Side-chain swaps in an antibody Fv against a bacterial thioredoxin family protein

The starting design was an Fv whose heavy chain (HC) lay across the loops of a bacterial thioredoxin family protein, while its light chain (LC) leaned on a neighboring helix and loop. All structures and binding effects here came from computation, not measurement.

Target: MSELSLNTLEELDEVLKQDKGVLLYFSTPQCNVCKVLRPKLMQLFEEHYPEIKRYYIDTTTAVELSAQHSVFTVPTILLFLDGKEFVRKSRNFSPAELISEIRRPWEIMHS

Starting Fv: VH: QVQLQQSGAELVRPGTSVKMSCKAAGYLFTFFNIGWIKQRPGHGLEWIGDINPRKGETNYNEKFKVKATLTADTSSVTAYMQLSSLTSEDSAIYYCTRENQFELAYWGQGTLVTVSA VL: DIVMTQSPSSLAMSVGQKVTLSCKSSQSLFLEDLELNALAWYQQKPGQSPKMLVYFAEYRDSGVPDRFIGSGSGTDFTLTISSVQAEDLADYFCQQGLQKPFTFGAGTKLELK

Here is the predicted structure of the unmutated complex.
């Protein structure tokens, strides 16, 4: 499963209305840790939370979207559950710990 | 493409100060630290410190903490390093780099500083 | 500070030969959160700025030829040039990025035999 791109606040608003779980991955083309982390994170989410929709945000083009969500470094992830920001991680974080952190809240939403 | 353009060579006297510049282009200036590297024959590459252009926060190698002062100007997209109380040990090539958190992927062309009586 | 030790200090090779450069750190460079090693390799030709070849120990930077192969983990790292070309004659440096201050090895000079 591939992630899709988002560029505007309007696009994000539509996605948050439609989906219970949304992961945003903020990056740039010139961020090496972003390039290495992206496939690791996407594979873990596909394995553990395939229903969570995953979107790629290029901060160099999605300037307003990035600024309005206070994204000032990359990589940054935002996880939305039921349209509400639940997790925010920047720079150096563990994908495995993130997967574990989400499990109980996600299960509660589907109970 | 990321570009770092450094100011020209400096010939200066001992006991004075020098300030050099590093003009950045091709990326989000405030998203990445600018680091500074000293290179002398026989002493290899030495990391002087870095600066976060958004907040002005700095990290210095303790060896250079009194010698170097790092600043950045987001409006001109330029980072600066000032070296004070110059001695012959400060004669070197100085590079600016854009840091990728863990590595120095982009380098300026270097500024040669020669301290001569 | 993390001490980076490179060997050999210099090496003379003929075009087409395989070259292996060693870099050892005084402590592990493994980033547990990311499961990556914070080790980079740089090439510096006379009169030029250093150019990054490899980051995270094993990932080639964009535009770097396939003959440059980074490997290793923990404290022991290598840069291998599978078939040396004339343009590869340069100084090679390793750098740790685990903690500040970032530190470099003393370098390996690769010369034509």
């Amino acid at each position: 499963m591939s992630e899709l791109s988002l560029n505007t606040l309007e696009e994000l608003d539509e996605v948050l209305k439609q989906d219970k779980g949304v992961l945003l991955y903020f990056s740039t083309p010139q961020c090496n840790v972003c390039k290495v982390l992206r496939p690791k994170l996407m594979q873990l989410f596909e394995e553990h939370y395939p229903e969570i929709k995953r979107y790629y945000i290029d901060t160099t083009t999605a300037v307003e979207l990035s600024a309005q969500h206070s994204v000032f470094t990359v990589p940054t992830i935002l996880l939305f559950l039921d349209g509400k920001e639940f997790v925010r991680k920047s720079r150096n974080f563990s994908p495995a710990e993130l997967i574990s952190e989400i499990r109980r809240p996600w299960e509660i939403m589907h109970s | 493409q990321v570009q770092l353009q450094q100011s020209g060579a400096e010939l200066v006297r001992p006991g004075t100060s020098v300030k050099m510049s590093c003009k950045a282009a091709g990326y989000l200036f405030t998203f990445f630290n600018i680091g500074w590297i000293k290179q002398r024959p026989g002493h290899g590459l030495e990391w002087i410190g870095d600066i976060n252009p958004r907040k002005g926060e700095t990290n210095y190698n303790e060896k250079f903490k009194v010698k170097a002062t790092l600043t950045a100007d987001t409006s001109s997209v330029t980072a600066y390093m000032q070296l004070s109380s110059l001695t012959s040990e400060d004669s070197a090539i100085y590079y600016c780099t854009r840091e990728n958190q863990f590595e120095l992927a982009y380098w300026g062309q270097g500024t040669l500083v020669t301290v001569s009586a | 500070d993390i001490v980076m030790t490179q060997s050999p200090s210099s090496l003379a090779m003929s075009v087409g030969q395989k070259v292996t450069l060693s870099c050892k750190s005084s402590q592990s460079l493994f980033l547990e959160d990311l499961e990556l090693n914070a080790l980079a390799w740089y090439q510096q030709k006379p009169g030029q700025s250093p150019k990054m070849l490899v980051y995270f120990a094993e990932y080639r930077d964009s535009g770097v030829p396939d003959r440059f192969i980074g490997s290793g983990s923990g404290t022991d790292f290598t840069l291998t040039i599978s078939s040396v070309q004339a343009e590869d004659l340069a100084d090679y440096f390793c750098q740790q990025g685990l903690q500040k201050p970032f530190t470099f090895g003393a370098g390996t000079k690769l010369e034509l035999k």

Numbering is sequential along each chain, and residues without an HC or LC label are the target's. HC Phe31 covered Thr59 and Phe72 through Val74, while CDR-H3 reached Gln30, Asn32, Val33, Arg91 and Asn92. CDR-L2 met the helix around Val36, and CDR-L1 extended to Phe93 and Ser94.

The first round swapped LC tyrosine 55 to leucine, and the variant was predicted to perform far worse than the starting design. Leucine kept this framework position's contact with Asn32 and added Val33, but HC Phe102 lost Val33 and Asn92. The aromatic ring may have helped hold the neighboring CDR-H3 in place.

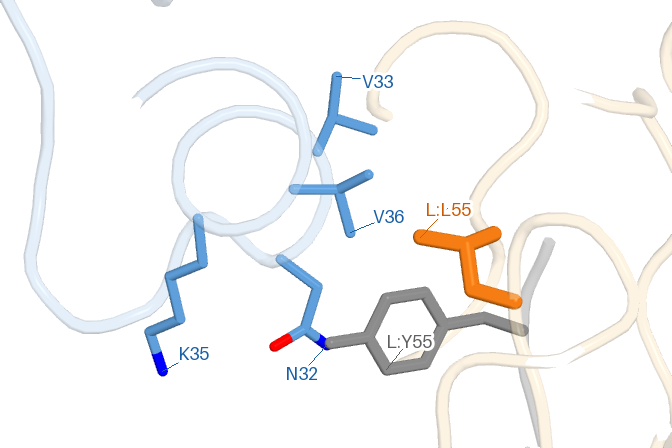
LC tyrosine 55 to leucine near Asn32, Val33 and Val36, with the old side chain gray, the new one orange and target residues blue. Here and below, any dashes link polar atoms that lie close in one sampled model; the description keeps to bonds found in a majority of the models.

Next came HC asparagine 100 to proline, HC phenylalanine 102 to leucine and LC tyrosine 59 to aspartate, with much looser predicted binding. HC Pro100 only grazed Arg91, HC Leu102 kept Val33 but lost Asn92, and LC Asp59 largely let go of Val36. The blame could not be assigned to one swap.

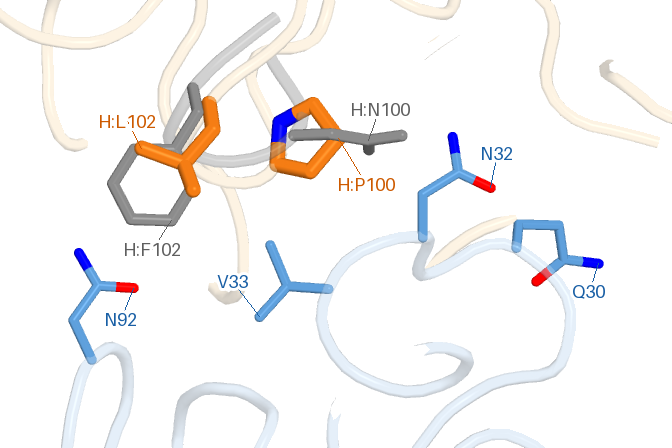
HC asparagine 100 to proline and phenylalanine 102 to leucine, with Gln30, Asn32, Val33 and Asn92.

With HC asparagine 100 to aspartate alone, modelled association was favored over the start, making this the current lead. The CDR-H3 asparagine had merely brushed Gln30 and Asn32, whereas aspartate hydrogen-bonded to both the backbone and side chain of Asn32. A carboxylate likely suited this spot because backbone NH groups at the start of a helix lack partners within it.

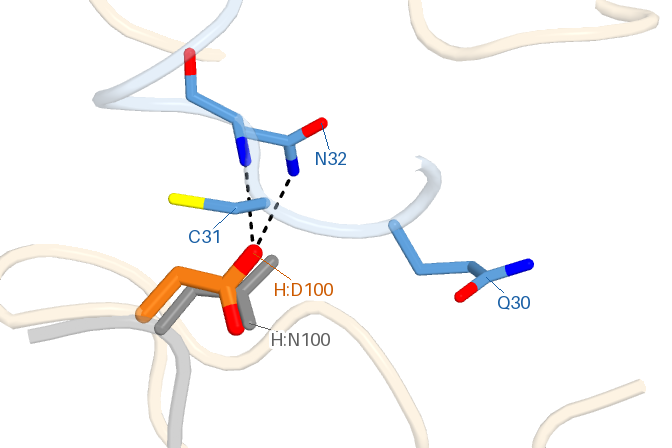
HC asparagine 100 to aspartate beside Gln30, Cys31 and Asn32.

The HC phenylalanine 31 to leucine variant was predicted to perform worse than the current lead. Leucine retained Phe72 and Thr73 but gave up Thr59 and Val74, suggesting that a broad ring was needed to bridge the two target loops.

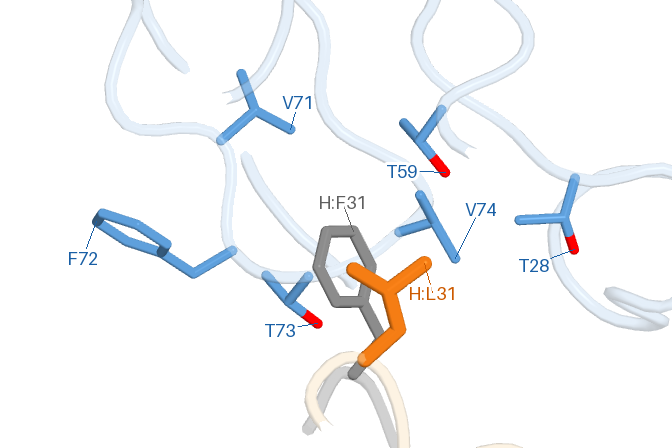
HC phenylalanine 31 to leucine among Thr59, Phe72, Thr73 and Val74.

HC phenylalanine 102 to leucine, this time alone, loosened predicted binding. The ring had rested against Val33 and Asn92, while leucine held neither consistently. Being hydrophobic was apparently not enough without the reach.

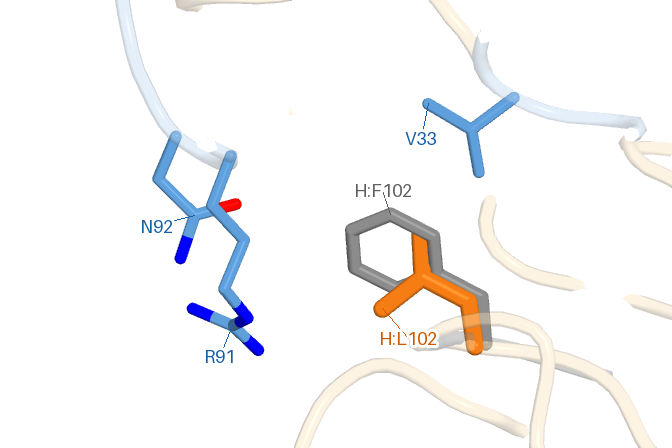
HC phenylalanine 102 to leucine near Val33, Arg91 and Asn92.

For the binder carrying HC arginine 54 to valine, LC leucine 34 to valine and LC aspartate 61 to alanine, computed association was strongly disfavored. HC Val54 lost Phe72, LC Val34 traded Asn92 for Leu37, and LC Ala61 dropped a faint contact with Asn32. A new backbone hydrogen bond from HC Phe31 to Thr73 did not compensate.

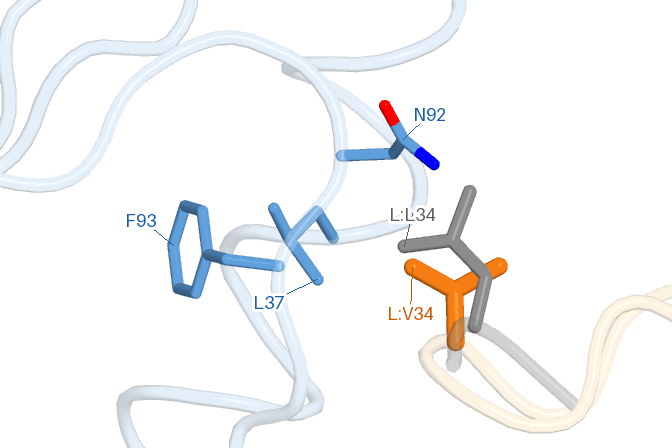
LC leucine 34 to valine with Leu37, Asn92 and Phe93.

Combining HC glycine 26 to threonine, LC tyrosine 55 to serine and LC phenylalanine 56 to threonine gave far worse predicted performance. LC Ser55 still met Asn32, but LC Thr56 hardly reached Val33 and Val36, which the ring had covered. Around HC Thr26, HC Val2 lost Gln30 and HC Leu28 lost Thr59 and Thr60, so both chains may have contributed.

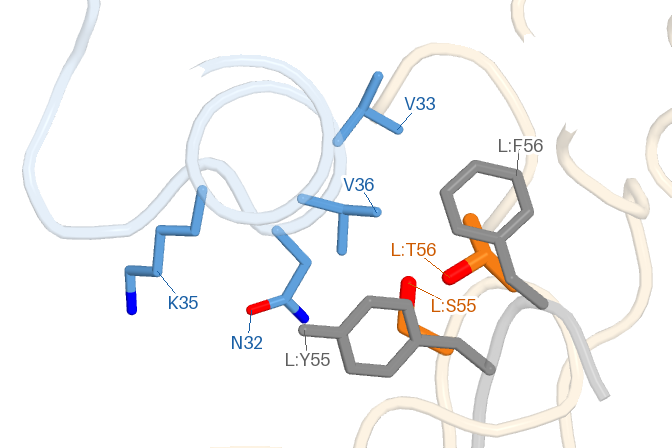
LC tyrosine 55 to serine and phenylalanine 56 to threonine, with Asn32, Val33 and Val36.

After LC phenylalanine 56 to histidine, the Fv was expected to bind more loosely than the current lead. Histidine kept Val33 but exchanged Val36 for Asn32, and LC Leu36 also lost Val36. The more polar ring was probably a poor match for that greasy helix face.

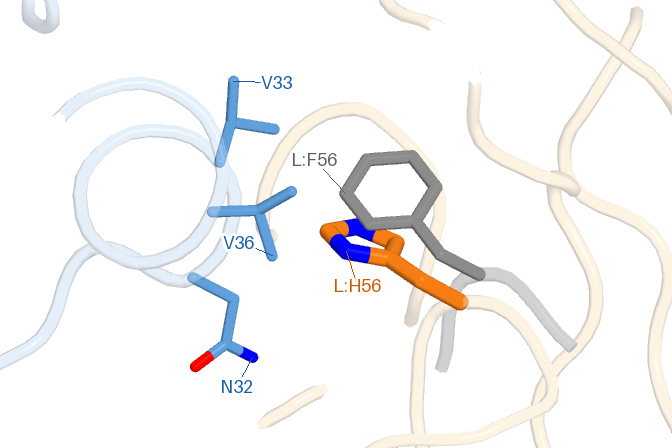
LC phenylalanine 56 to histidine beside Asn32, Val33 and Val36.

With LC aspartate 61 to serine, modelled association was on par with the current lead, which stayed in place. The aspartate had only skimmed Asn32, so losing that contact apparently cost little.

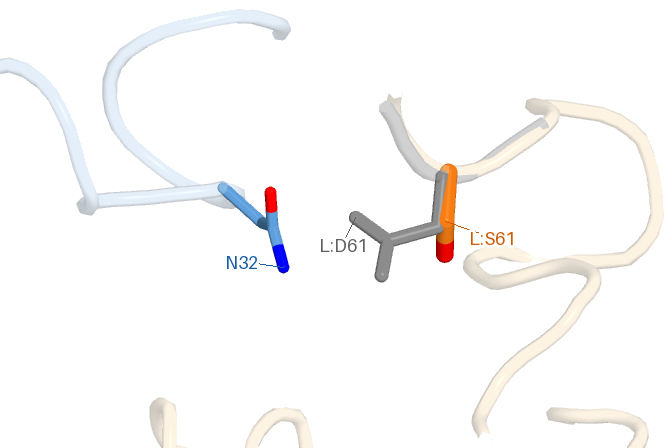
LC aspartate 61 to serine near Asn32.

The HC tyrosine 106 to lysine variant was predicted to perform about as well as the current lead and was not kept. Lysine abandoned the ring's contact with Gln30, and HC Phe32 slipped off Val74. Evidently not every visible contact carried much weight.

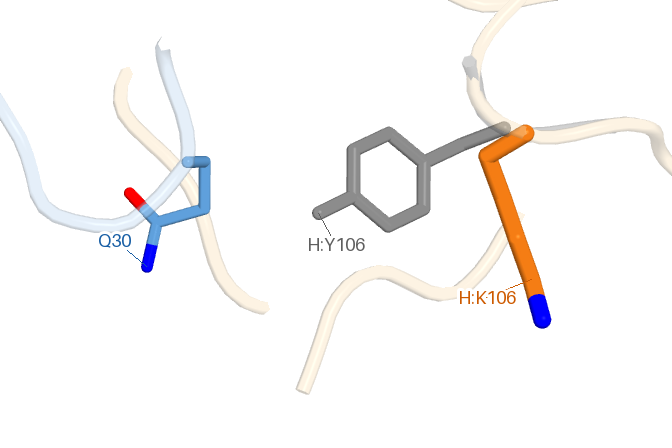
HC tyrosine 106 to lysine near Gln30.

Together, HC glutamine 101 to methionine, LC leucine 34 to tyrosine and LC tyrosine 59 to glutamate loosened predicted binding. HC Met101 added Asn92, LC Tyr34 gained Leu37 and a hydrogen bond to the Arg91 backbone, and LC Glu59 stayed on Val36. However, HC Phe102 lost Asn92 and HC Glu103 lost its hydrogen bond to Asn32, so the newcomers may have crowded CDR-H3.

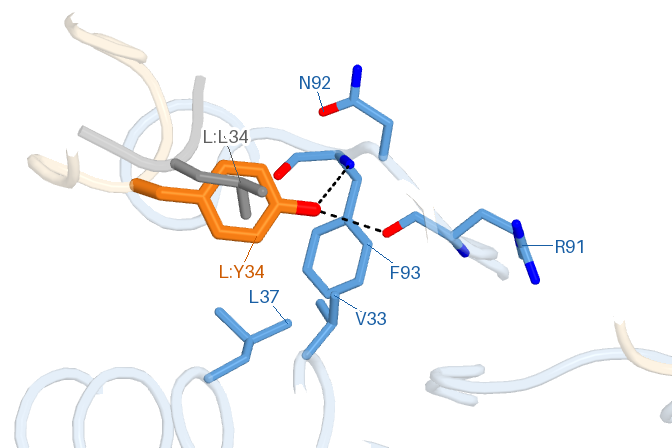
LC leucine 34 to tyrosine with Leu37, Arg91 and Asn92.

For HC glycine 26 to threonine, HC arginine 54 to glutamine and LC tyrosine 59 to phenylalanine, computed association was heavily disfavored. LC Phe59 preserved the Val36 contact, but HC Gln54 scarcely reached Phe72. HC Thr26 lost the glycine's light touch on Gln30, and HC Leu28 again left Thr59. That cast suspicion on the HC swaps, though neither was isolated.

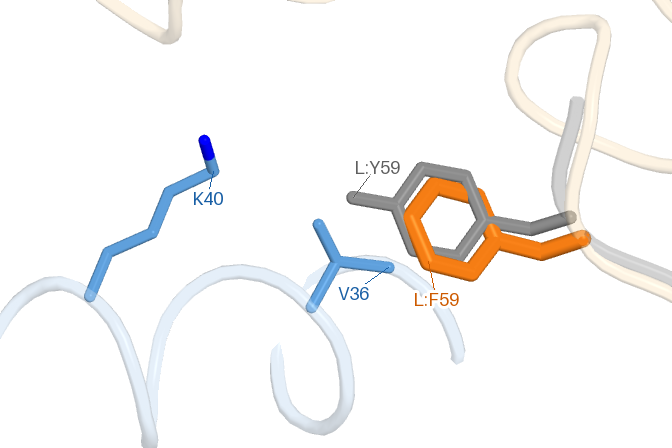
LC tyrosine 59 to phenylalanine beside Val36 and Lys40.

A variant with HC phenylalanine 32 to tryptophan, LC aspartate 33 to asparagine and LC phenylalanine 56 to leucine was predicted to perform better, and became the current lead. HC Trp32 kept Val74 and added Cys31. LC Asn33 removed a negative charge near Glu97, hydrogen-bonded to the Asn92 backbone and lay along Asn92 through Ser94. LC Leu56 held Val36 while releasing Val33. Charge relief and the larger ring were both plausible contributors, but the credit belonged to the set.

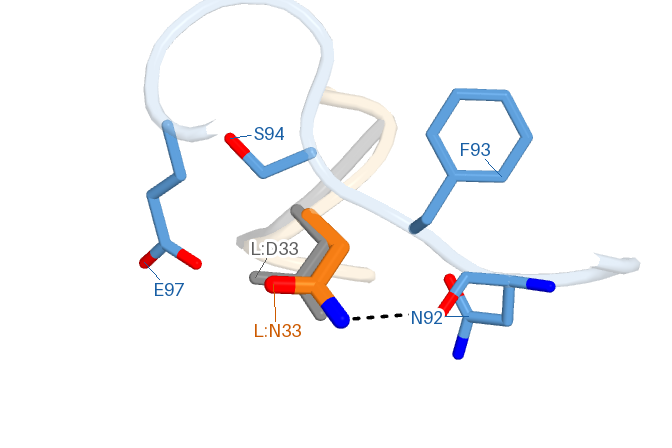
LC aspartate 33 to asparagine with Asn92, Phe93, Ser94 and Glu97.

HC glutamate 103 to serine tightened predicted binding further and was carried forward. Serine gave up the glutamate's hydrogen bond to Asn32 and made no lasting target contact. Yet HC Asp100 gained a hydrogen bond to the Val33 backbone, and HC Gln101 regained contact with Val33. Removing a nearby carboxylate may have let the aspartate settle more snugly.

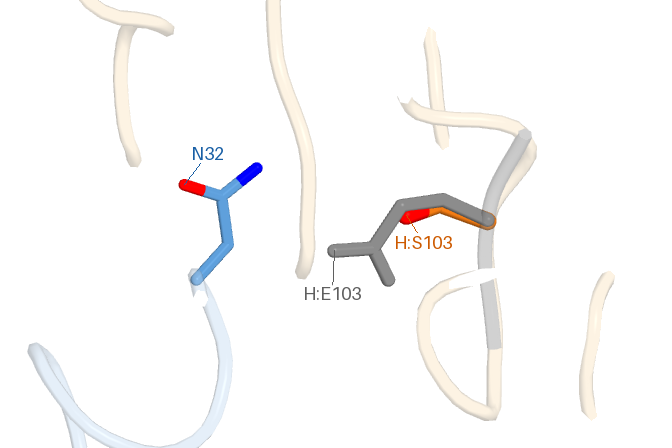
HC glutamate 103 to serine near Asn32.

With HC aspartate 100 to phenylalanine, modelled association was strongly disfavored relative to the current lead. Aspartate had bonded to the backbones of Asn32 and Val33, which a phenyl ring cannot do. The variant could not be placed reliably on the target, so its contacts remained unknown.

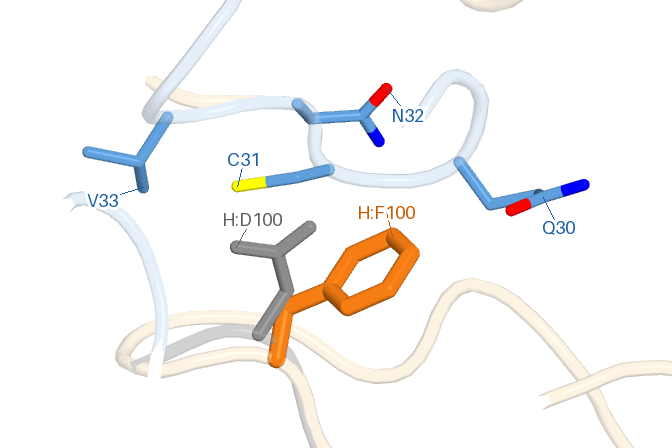
HC aspartate 100 to phenylalanine with Gln30, Cys31, Asn32 and Val33.

The best design overall carried HC Trp32, Asp100 and Ser103 with LC Asn33 and Leu56. It was predicted to bind far better than the start, with a confidently modelled interface.

Final Fv: VH: QVQLQQSGAELVRPGTSVKMSCKAAGYLFTFWNIGWIKQRPGHGLEWIGDINPRKGETNYNEKFKVKATLTADTSSVTAYMQLSSLTSEDSAIYYCTREDQFSLAYWGQGTLVTVSA VL: DIVMTQSPSSLAMSVGQKVTLSCKSSQSLFLENLELNALAWYQQKPGQSPKMLVYLAEYRDSGVPDRFIGSGSGTDFTLTISSVQAEDLADYFCQQGLQKPFTFGAGTKLELK

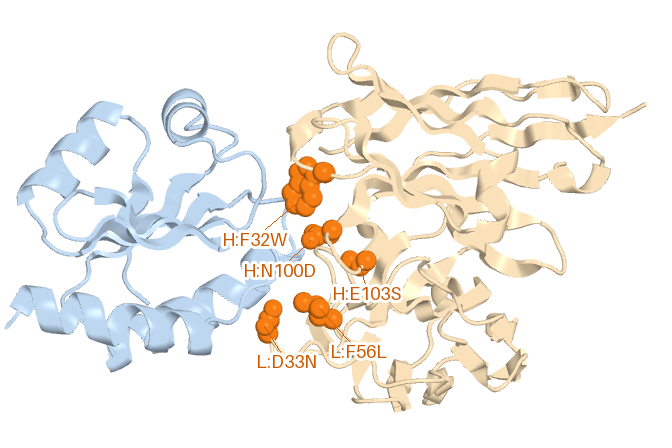
The final complex, with the target pale blue, the binder pale orange and side chains that differ from the start as orange spheres.

Taken together, the predictions favored a small hydrogen-bond acceptor, aspartate, at HC 100 against the backbone of Asn32 and Val33, with serine rather than a second acid at HC 103. They favored aromatic rings at HC 31 across Thr59 and Phe72 through Val74, at HC 102 between Val33 and Asn92, and at LC 55 beside Asn32. Val36 seemed to prefer a nonpolar partner at LC 56. Tryptophan at HC 32 and neutral asparagine at LC 33 were supported only within a combination, while LC 61 and HC 106 tolerated the single swaps tried.

The changes to avoid, by these predictions, were leucine in place of the key rings at HC 31, HC 102 and LC 55, histidine at LC 56 and a bulky hydrophobe at HC 100. Replacing HC Gly26 or HC Arg54 also looked risky, though that evidence came only from combined swaps.